Tuning an antibody against a fly La domain

The target is the La-type RNA-binding domain of the Drosophila melanogaster La protein homolog: AGGFTKQERAIIRQVEYYFGDANLNRDKFLREQIGKNEDGWVPLSVLVTFKRLASLSTDLSEIVAALNKSEEGLVEISEDKLSLRRHPERPIPE

The starting binder is an antibody Fv: VH: QVELVQSGAEVKKPGESLKISCKGSGYNFTDDFIGWVRQAPGKGLEWMGIIFPENSDTRYSPSFQGQVTISADKSISTAYLQWSSLKASDTAMYYCATGEDDVYRYDYWGQGTLVTVSS VL: DIALTQPASVSGSPGQSITISCTGTSSDIGLMDLVSWYQQHPGKAPKLMIYDASKRPSGVSNRFSGSKSGNTASLTISGLQAEDEADYYCSSPDSTNNSLVFGGGTKLTVL

The two are predicted to dock like this:
Amino acid sequence: AGGFTKQERAIIRQVEYYFGDANLNRDKFLREQIGKNEDGWVPLSVLVTFKRLASLSTDLSEIVAALNKSEEGLVEISEDKLSLRRHPERPIPE
Amino acid sequence: QVELVQSGAEVKKPGESLKISCKGSGYNFTDDFIGWVRQAPGKGLEWMGIIFPENSDTRYSPSFQGQVTISADKSISTAYLQWSSLKASDTAMYYCATGEDDVYRYDYWGQGTLVTVSS
Amino acid sequence: DIALTQPASVSGSPGQSITISCTGTSSDIGLMDLVSWYQQHPGKAPKLMIYDASKRPSGVSNRFSGSKSGNTASLTISGLQAEDEADYYCSSPDSTNNSLVFGGGTKLTVL
Repeated sequence: AGGFTKQERAIIRQVEYYFGDANLNRDKFLREQIGKNEDGWVPLSVLVTFKRLASLSTDLSEIVAALNKSEEGLVEISEDKLSLRRHPERPIPE
Repeated sequence: QVELVQSGAEVKKPGESLKISCKGSGYNFTDDFIGWVRQAPGKGLEWMGIIFPENSDTRYSPSFQGQVTISADKSISTAYLQWSSLKASDTAMYYCATGEDDVYRYDYWGQGTLVTVSS
Repeated sequence: DIALTQPASVSGSPGQSITISCTGTSSDIGLMDLVSWYQQHPGKAPKLMIYDASKRPSGVSNRFSGSKSGNTASLTISGLQAEDEADYYCSSPDSTNNSLVFGGGTKLTVL
């Protein structure tokens, strides 16, 4: 049984904030990144430049490990573990 | 109005220690970051590292790891760049900088601190 | 590792347009969306002119524009003026080293 460290919880909360309804309604840059491809993938290399996530971690493996513990189901990790997206079953608000 | 004010110019000899400062105002210093950029005379910009004052998380360019210390005192909204033993090759202008949205976009820069290290 | 290559110098006459290139390695193509451009006059701190490859901060003249194609970012200055004479630096994140990389800089001369 794995627990969450404080660091892991913070990472999860921050990433889920980015892809949450409130942020996506106002985050023009992230919406542009999502729109660069049909499937909505955003590279982790882009996301780790965001000020608040960068302050928590820029280690992609740490971020992926934390997100794999999330039970919210909002954010999907790509097969190569280099990109994230909002799950297609959770549509982005208008 | 974000403002970064750096300490004054320094003239030092090789082997001396030095700590220069960058004081931030007009924004929430604790929730933000400070980057440090070096510019040797007549040369280009070189990124040295970044600090996140809330938790003192500090990251260095590979070229500067072990060469300098970046620190902050969030109670007075101030970041520092420090050498334990200066070399002549440390002669340069040193800038602190911060930004609005991401950690590698520097919207606001200090005025620079010229450090001259000579015999 | 990312390396950003800029021409050492460019020149133009008042009223003309000029373009400064910034070319990264092929492995960093995705990071070229995050290129910033800085203007630096002698003795002054750098000033952010373009971020996210093509966006201008508030207060920067629309004579400055940025674009990206493949692994090359470009800064274009239209209607060149004497005050545009300065050094110009591109920058891009290097996610492998958790760092920022600057190009070597381009000196713009207005003739």

The site is a mostly helical surface running from Pro43 to Leu60 of the target, with Phe29, Gln33 and Lys36 alongside. Binder residues are marked HC or LC for heavy or light chain, and numbering is sequential along each chain. All structures and outcomes here come from computation, not experiment. Each step mutates the best design so far, called the parent sequence.

The starting design has no reliable docking position, and so no defined contacts. Is mutating HC Asp32 to Asn, in CDR-H1, deleterious to binding? No, it is predicted to be highly advantageous, and it enters the parent sequence. HC Asn32 hydrogen bonds to target Lys51. An acid might seem the natural partner for lysine, but a neutral amide can also accept a hydrogen bond and may be easier to bury here.

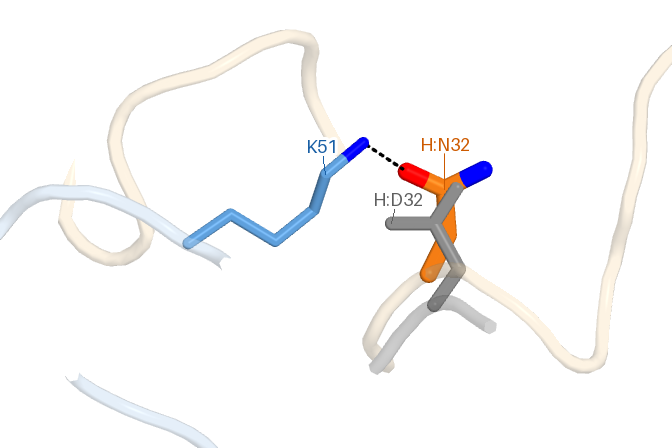
HC Asp32 to Asn beside target Lys51, with the old side chain gray, the new one orange and the target residue blue. Each close-up shows one of several predicted models, with close polar atoms joined by dashes; the text counts only contacts that most of the models share.

LC Leu31 rests against target Ser45, and LC Asp52 against target Phe29. Does mutating LC Leu31 to Gln and LC Asp52 to Ile strengthen binding? No, predicted binding gets weaker, and both are dropped. LC Ile52 still meets target Phe29, but LC Gln31 finds no lasting partner. Despite new HC contacts with target Arg52, the losses probably weigh more, including a salt bridge from LC Asp33 to target Lys36.

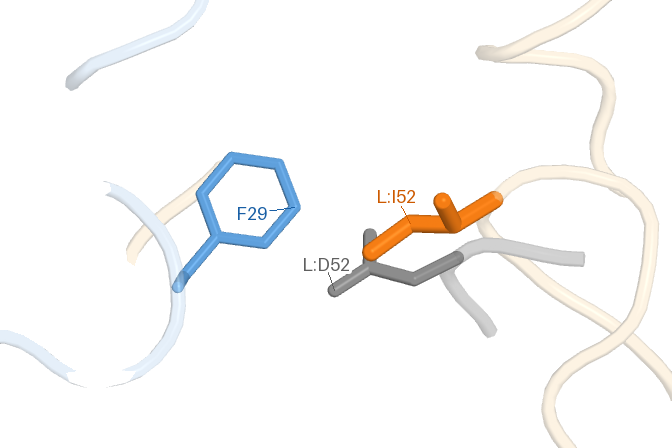
LC Asp52 to Ile beside target Phe29.

In CDR-H2, HC Phe52 lies against target Ala54 and Ser55. How does mutating HC Phe52 to Gln affect the bound state? The modelled complex is greatly destabilised, so Phe stays. The variant has no dependable pose, suggesting that a flexible polar chain cannot replace a flat ring over these small residues.

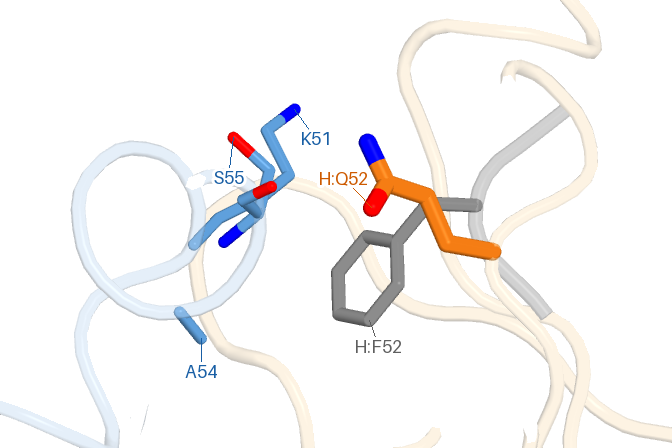
HC Phe52 to Gln with target Lys51, Ala54 and Ser55.

HC Arg59, in the same loop, hydrogen bonds to the backbone of target Ala54. Is HC Arg59 to Ile deleterious? Yes, severely so in the prediction, and it is discarded. Docking becomes uncertain, plausibly because isoleucine has neither arginine's reach nor its side-chain hydrogen bond donors.

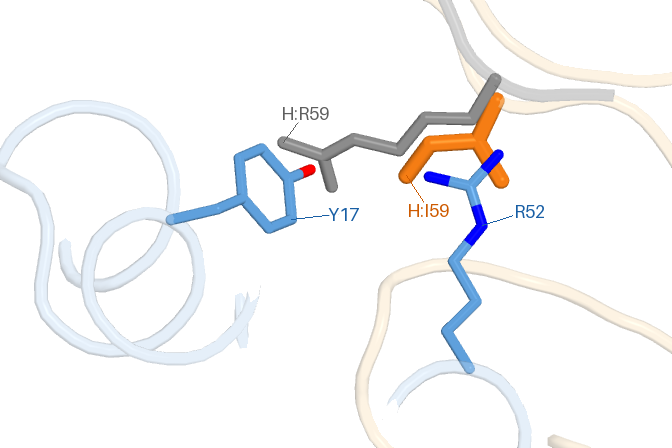
HC Arg59 to Ile with target Tyr17 and Arg52, the old binder overlaid on the new pose.

HC Asp31 in CDR-H1 only grazes target Lys51 and Arg52. Does HC Asp31 to Trp strengthen binding? No, computed binding is far weaker, and the parent sequence stands. No clear pose remains. A small acid probably suits this basic patch much better than a bulky ring does, even with little direct contact.

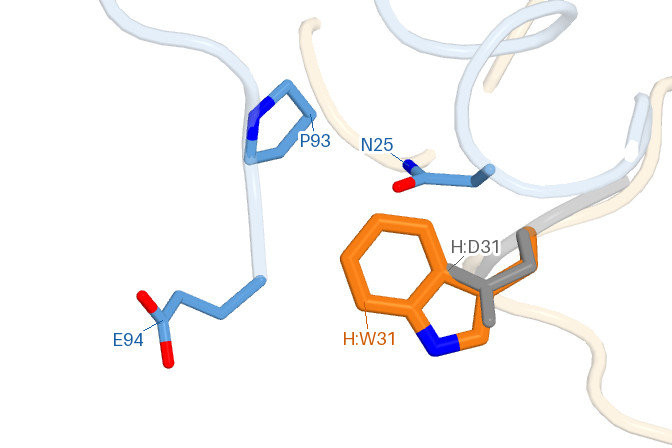
HC Asp31 to Trp with target Asn25, Pro93 and Glu94, the old binder overlaid on the new pose.

HC Asp102 in CDR-H3 brushes target Thr49, and LC Asn98 in CDR-L3 brushes target Thr58. What do HC Asp102 to Ser and LC Asn98 to His do to the bound state? Its predicted stability is about the same, and neither is kept. HC Ser102 hydrogen bonds to the target's Thr49 backbone and LC His98 leans on its Thr58, but lost LC packing against target Ser45 and Val46 may cancel those gains.

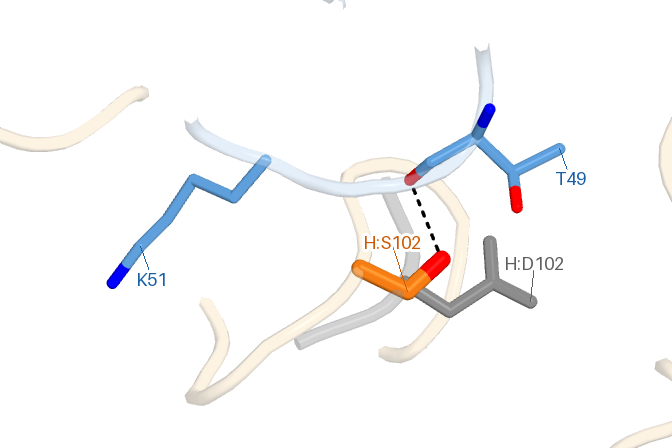
HC Asp102 to Ser with target Thr49 and Lys51.

HC Val103 nestles among target Thr49, Lys51 and Ala54, bonding backbone to backbone with the threonine, while LC Met32 has no consistent partner. Are HC Val103 to Ile and LC Met32 to Phe deleterious? No, the pair is predicted to be slightly advantageous, and both are carried forward. HC Ile103 keeps the same contacts, and LC Phe32 makes no steady ones in this model. The larger isoleucine may fill its space better, but neither mutation is tested alone.

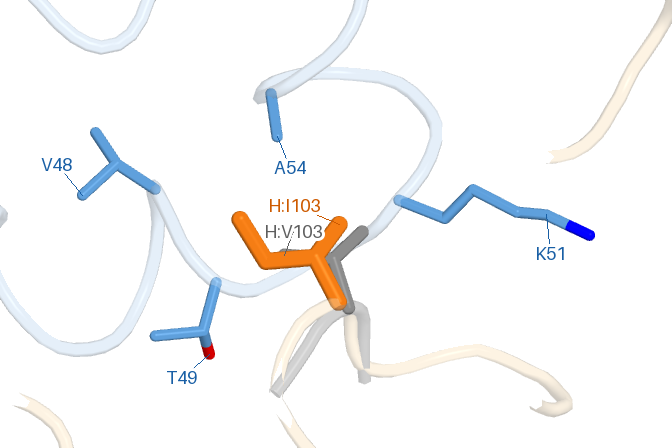
HC Val103 to Ile among target Val48, Thr49, Lys51 and Ala54.

HC Asp101 forms a backbone-to-backbone hydrogen bond with target Lys51, close to where HC Ile103 meets target Thr49 and Ala54. Do HC Asp101 to Phe and HC Ile103 to Leu strengthen binding? No, binding is expected to be much weaker, and both are rejected. The antibody no longer docks convincingly. Either mutation could distort the CDR-H3 shape that lets the backbones pair.

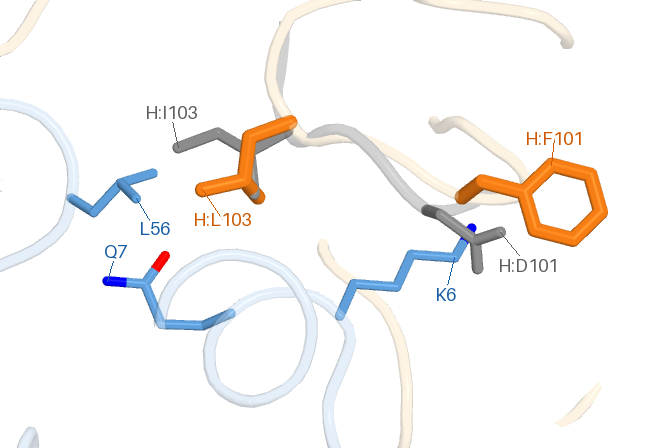
HC Asp101 to Phe and HC Ile103 to Leu with target Lys6, Gln7 and Leu56, the old binder overlaid on the new pose.

HC Glu100 hydrogen bonds through its backbone to target Lys51. How does HC Glu100 to Tyr affect the bound state? The modelled complex is stabilised, and the mutation joins the parent sequence. HC Tyr100 only skims target Lys51, HC Asn32 loses its bond to that lysine, and LC Ser95 gains packing against target Ser45. These contacts do not readily explain the improvement.

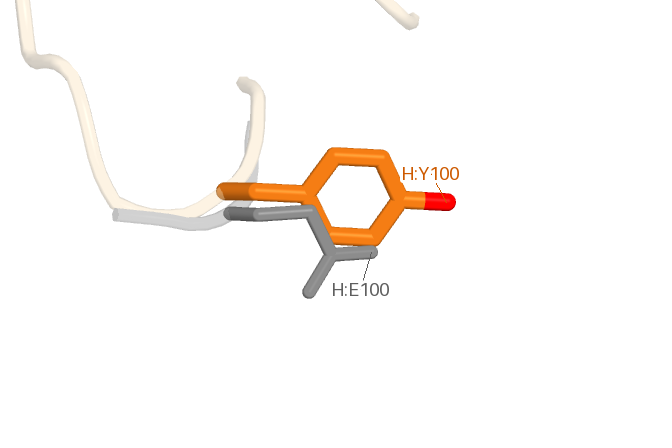
HC Glu100 to Tyr, with no target residue near enough to draw.

HC Asp57 in CDR-H2 makes glancing contact with target Ala54 and Ser55. Is HC Asp57 to Phe deleterious? No, it is predicted to be about neutral, and it is not retained. The ring settles on target Thr58, and CDR-H1 gains polar contacts with target Lys51. However, HC Phe52 and HC Arg59 let go of target Ala54, which looks like an even trade.

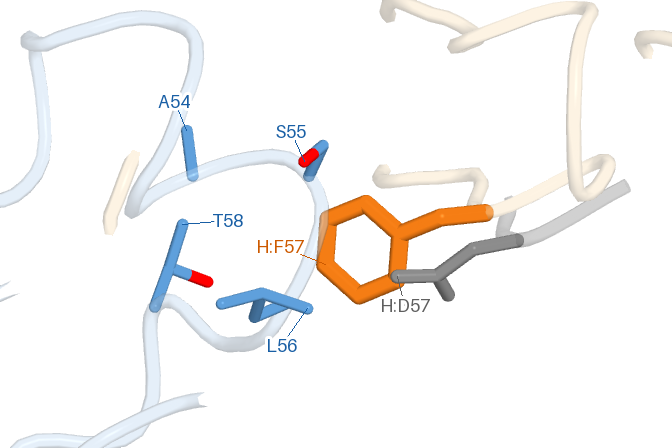
HC Asp57 to Phe with target Ala54, Ser55, Leu56 and Thr58.

Nearby, HC Asn55 just reaches target Ser55. Does HC Asn55 to Tyr strengthen binding? No, predicted binding falls sharply, so Asn stays. The variant cannot be placed reliably on the target. Tyrosine may be too large here, or the loop may depend on asparagine's ease in forming tight turns.

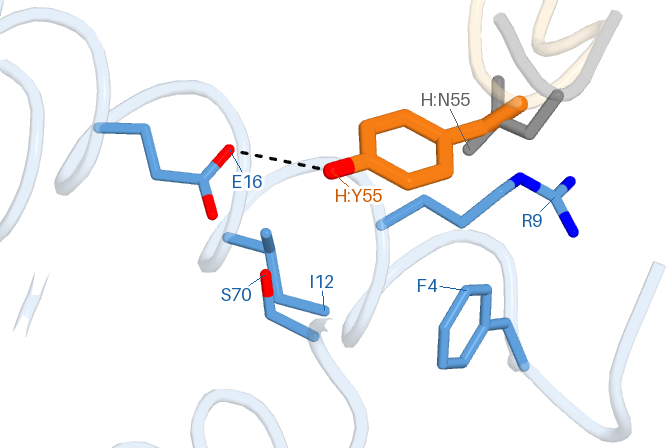
HC Asn55 to Tyr with target Phe4, Arg9, Ile12, Glu16 and Ser70, the old binder overlaid on the new pose.

In CDR-L1, LC Asp28 lightly touches target Ser45, and LC Leu31 sits against it. What is the impact of LC Asp28 to Val and LC Leu31 to Tyr? The computed stability of the complex hardly changes, and the parent sequence stands. LC Val28 has no lasting contact, LC Tyr31 meets target Pro43, and LC Asn98 hydrogen bonds to target Thr58. Any benefit may be offset by LC Lys68 approaching the similarly charged target Lys36.

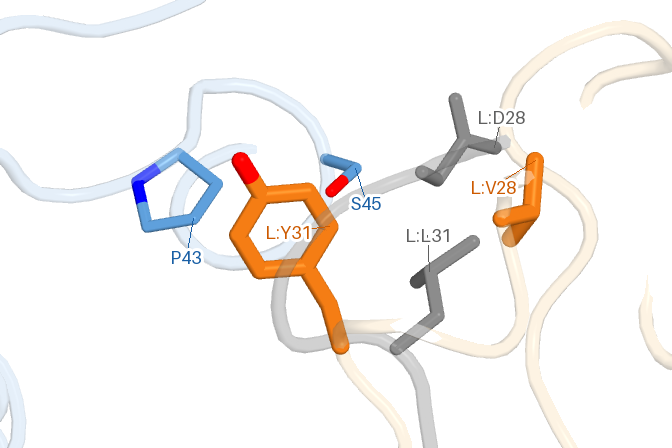
LC Asp28 to Val and LC Leu31 to Tyr with target Pro43 and Ser45.

HC Arg59 still bonds to the backbone of target Ala54. Is HC Arg59 to Gly deleterious? Yes, the predicted loss is large, and Arg stays. As with isoleucine, no trustworthy pose emerges. Since both replacing and removing the side chain hurt, its long polar reach probably matters.

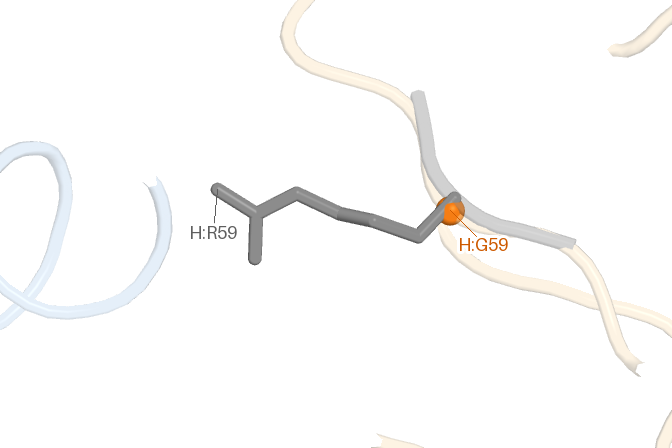
HC Arg59 to Gly, the old binder overlaid on the new pose, with no target residue near enough to draw.

HC Asp57 sits at the edge of target Ala54 and Ser55, and LC Asn98 at the edge of target Thr58. Do HC Asp57 to Lys and LC Asn98 to Leu strengthen binding? Yes, predicted binding is far stronger, and both are kept. HC Lys57 lies along target Leu56, while LC Leu98 fits against target Ser45 and Leu60. The backbones of LC Gly30 and LC Leu31 bond to target Lys36, and HC Asn32 regains target Lys51. HC Arg59 trades target Ala54 for Thr58, and some LC packing is lost. New nonpolar contact with the target's leucines is a likely benefit, though the credit cannot be split between the mutations.

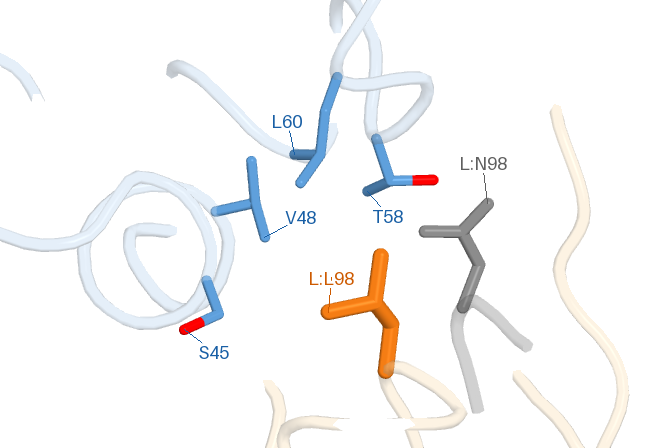
LC Asn98 to Leu with target Ser45, Val48, Thr58 and Leu60.

That step gives the best design overall, predicted to bind far better than the start and in a well-defined pose. It carries HC Asn32, Lys57, Tyr100 and Ile103, with LC Phe32 and Leu98: VH: QVELVQSGAEVKKPGESLKISCKGSGYNFTDNFIGWVRQAPGKGLEWMGIIFPENSKTRYSPSFQGQVTISADKSISTAYLQWSSLKASDTAMYYCATGYDDIYRYDYWGQGTLVTVSS VL: DIALTQPASVSGSPGQSITISCTGTSSDIGLFDLVSWYQQHPGKAPKLMIYDASKRPSGVSNRFSGSKSGNTASLTISGLQAEDEADYYCSSPDSTNLSLVFGGGTKLTVL

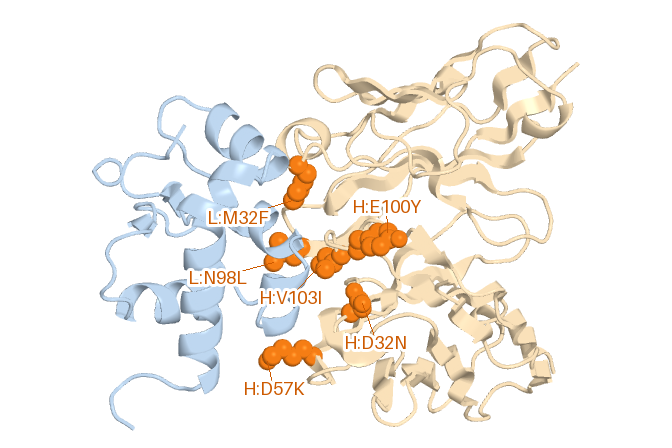
The final complex, with the target pale blue, the binder pale orange and side chains that differ from the start as orange spheres.

The predictions favor a binder whose CDR-H3 pairs with the target backbone at Thr49 and Lys51, through HC Ile103 and HC Asp101, with a branched nonpolar side chain at HC 103. They also prefer Tyr to Glu at HC 100, for unclear reasons. The target's basic Lys51 and Arg52 suit small polar partners: a neutral amide at HC 32 and an acid at HC 31. Along target Ala54 to Thr58, the favored set is an aromatic ring at HC 52, a compact Asn at HC 55 and a long hydrogen bond donor at HC 59.

HC Lys57 and LC Leu98 are favored as a pair, extending the packing to target Leu56 and Leu60. In the final model, LC Phe32 covers target Ser45, Val46 and Thr49, LC Leu34 meets target Phe29, and LC Asp33 pairs with target Gln33 and Lys36. The predictions argue against bulky aromatics at HC 31 or HC 55, giving up HC Phe52 or HC Arg59, and combining HC Phe101 with HC Leu103 or LC Gln31 with LC Ile52. A residue that hardly touches this target is not necessarily free to change.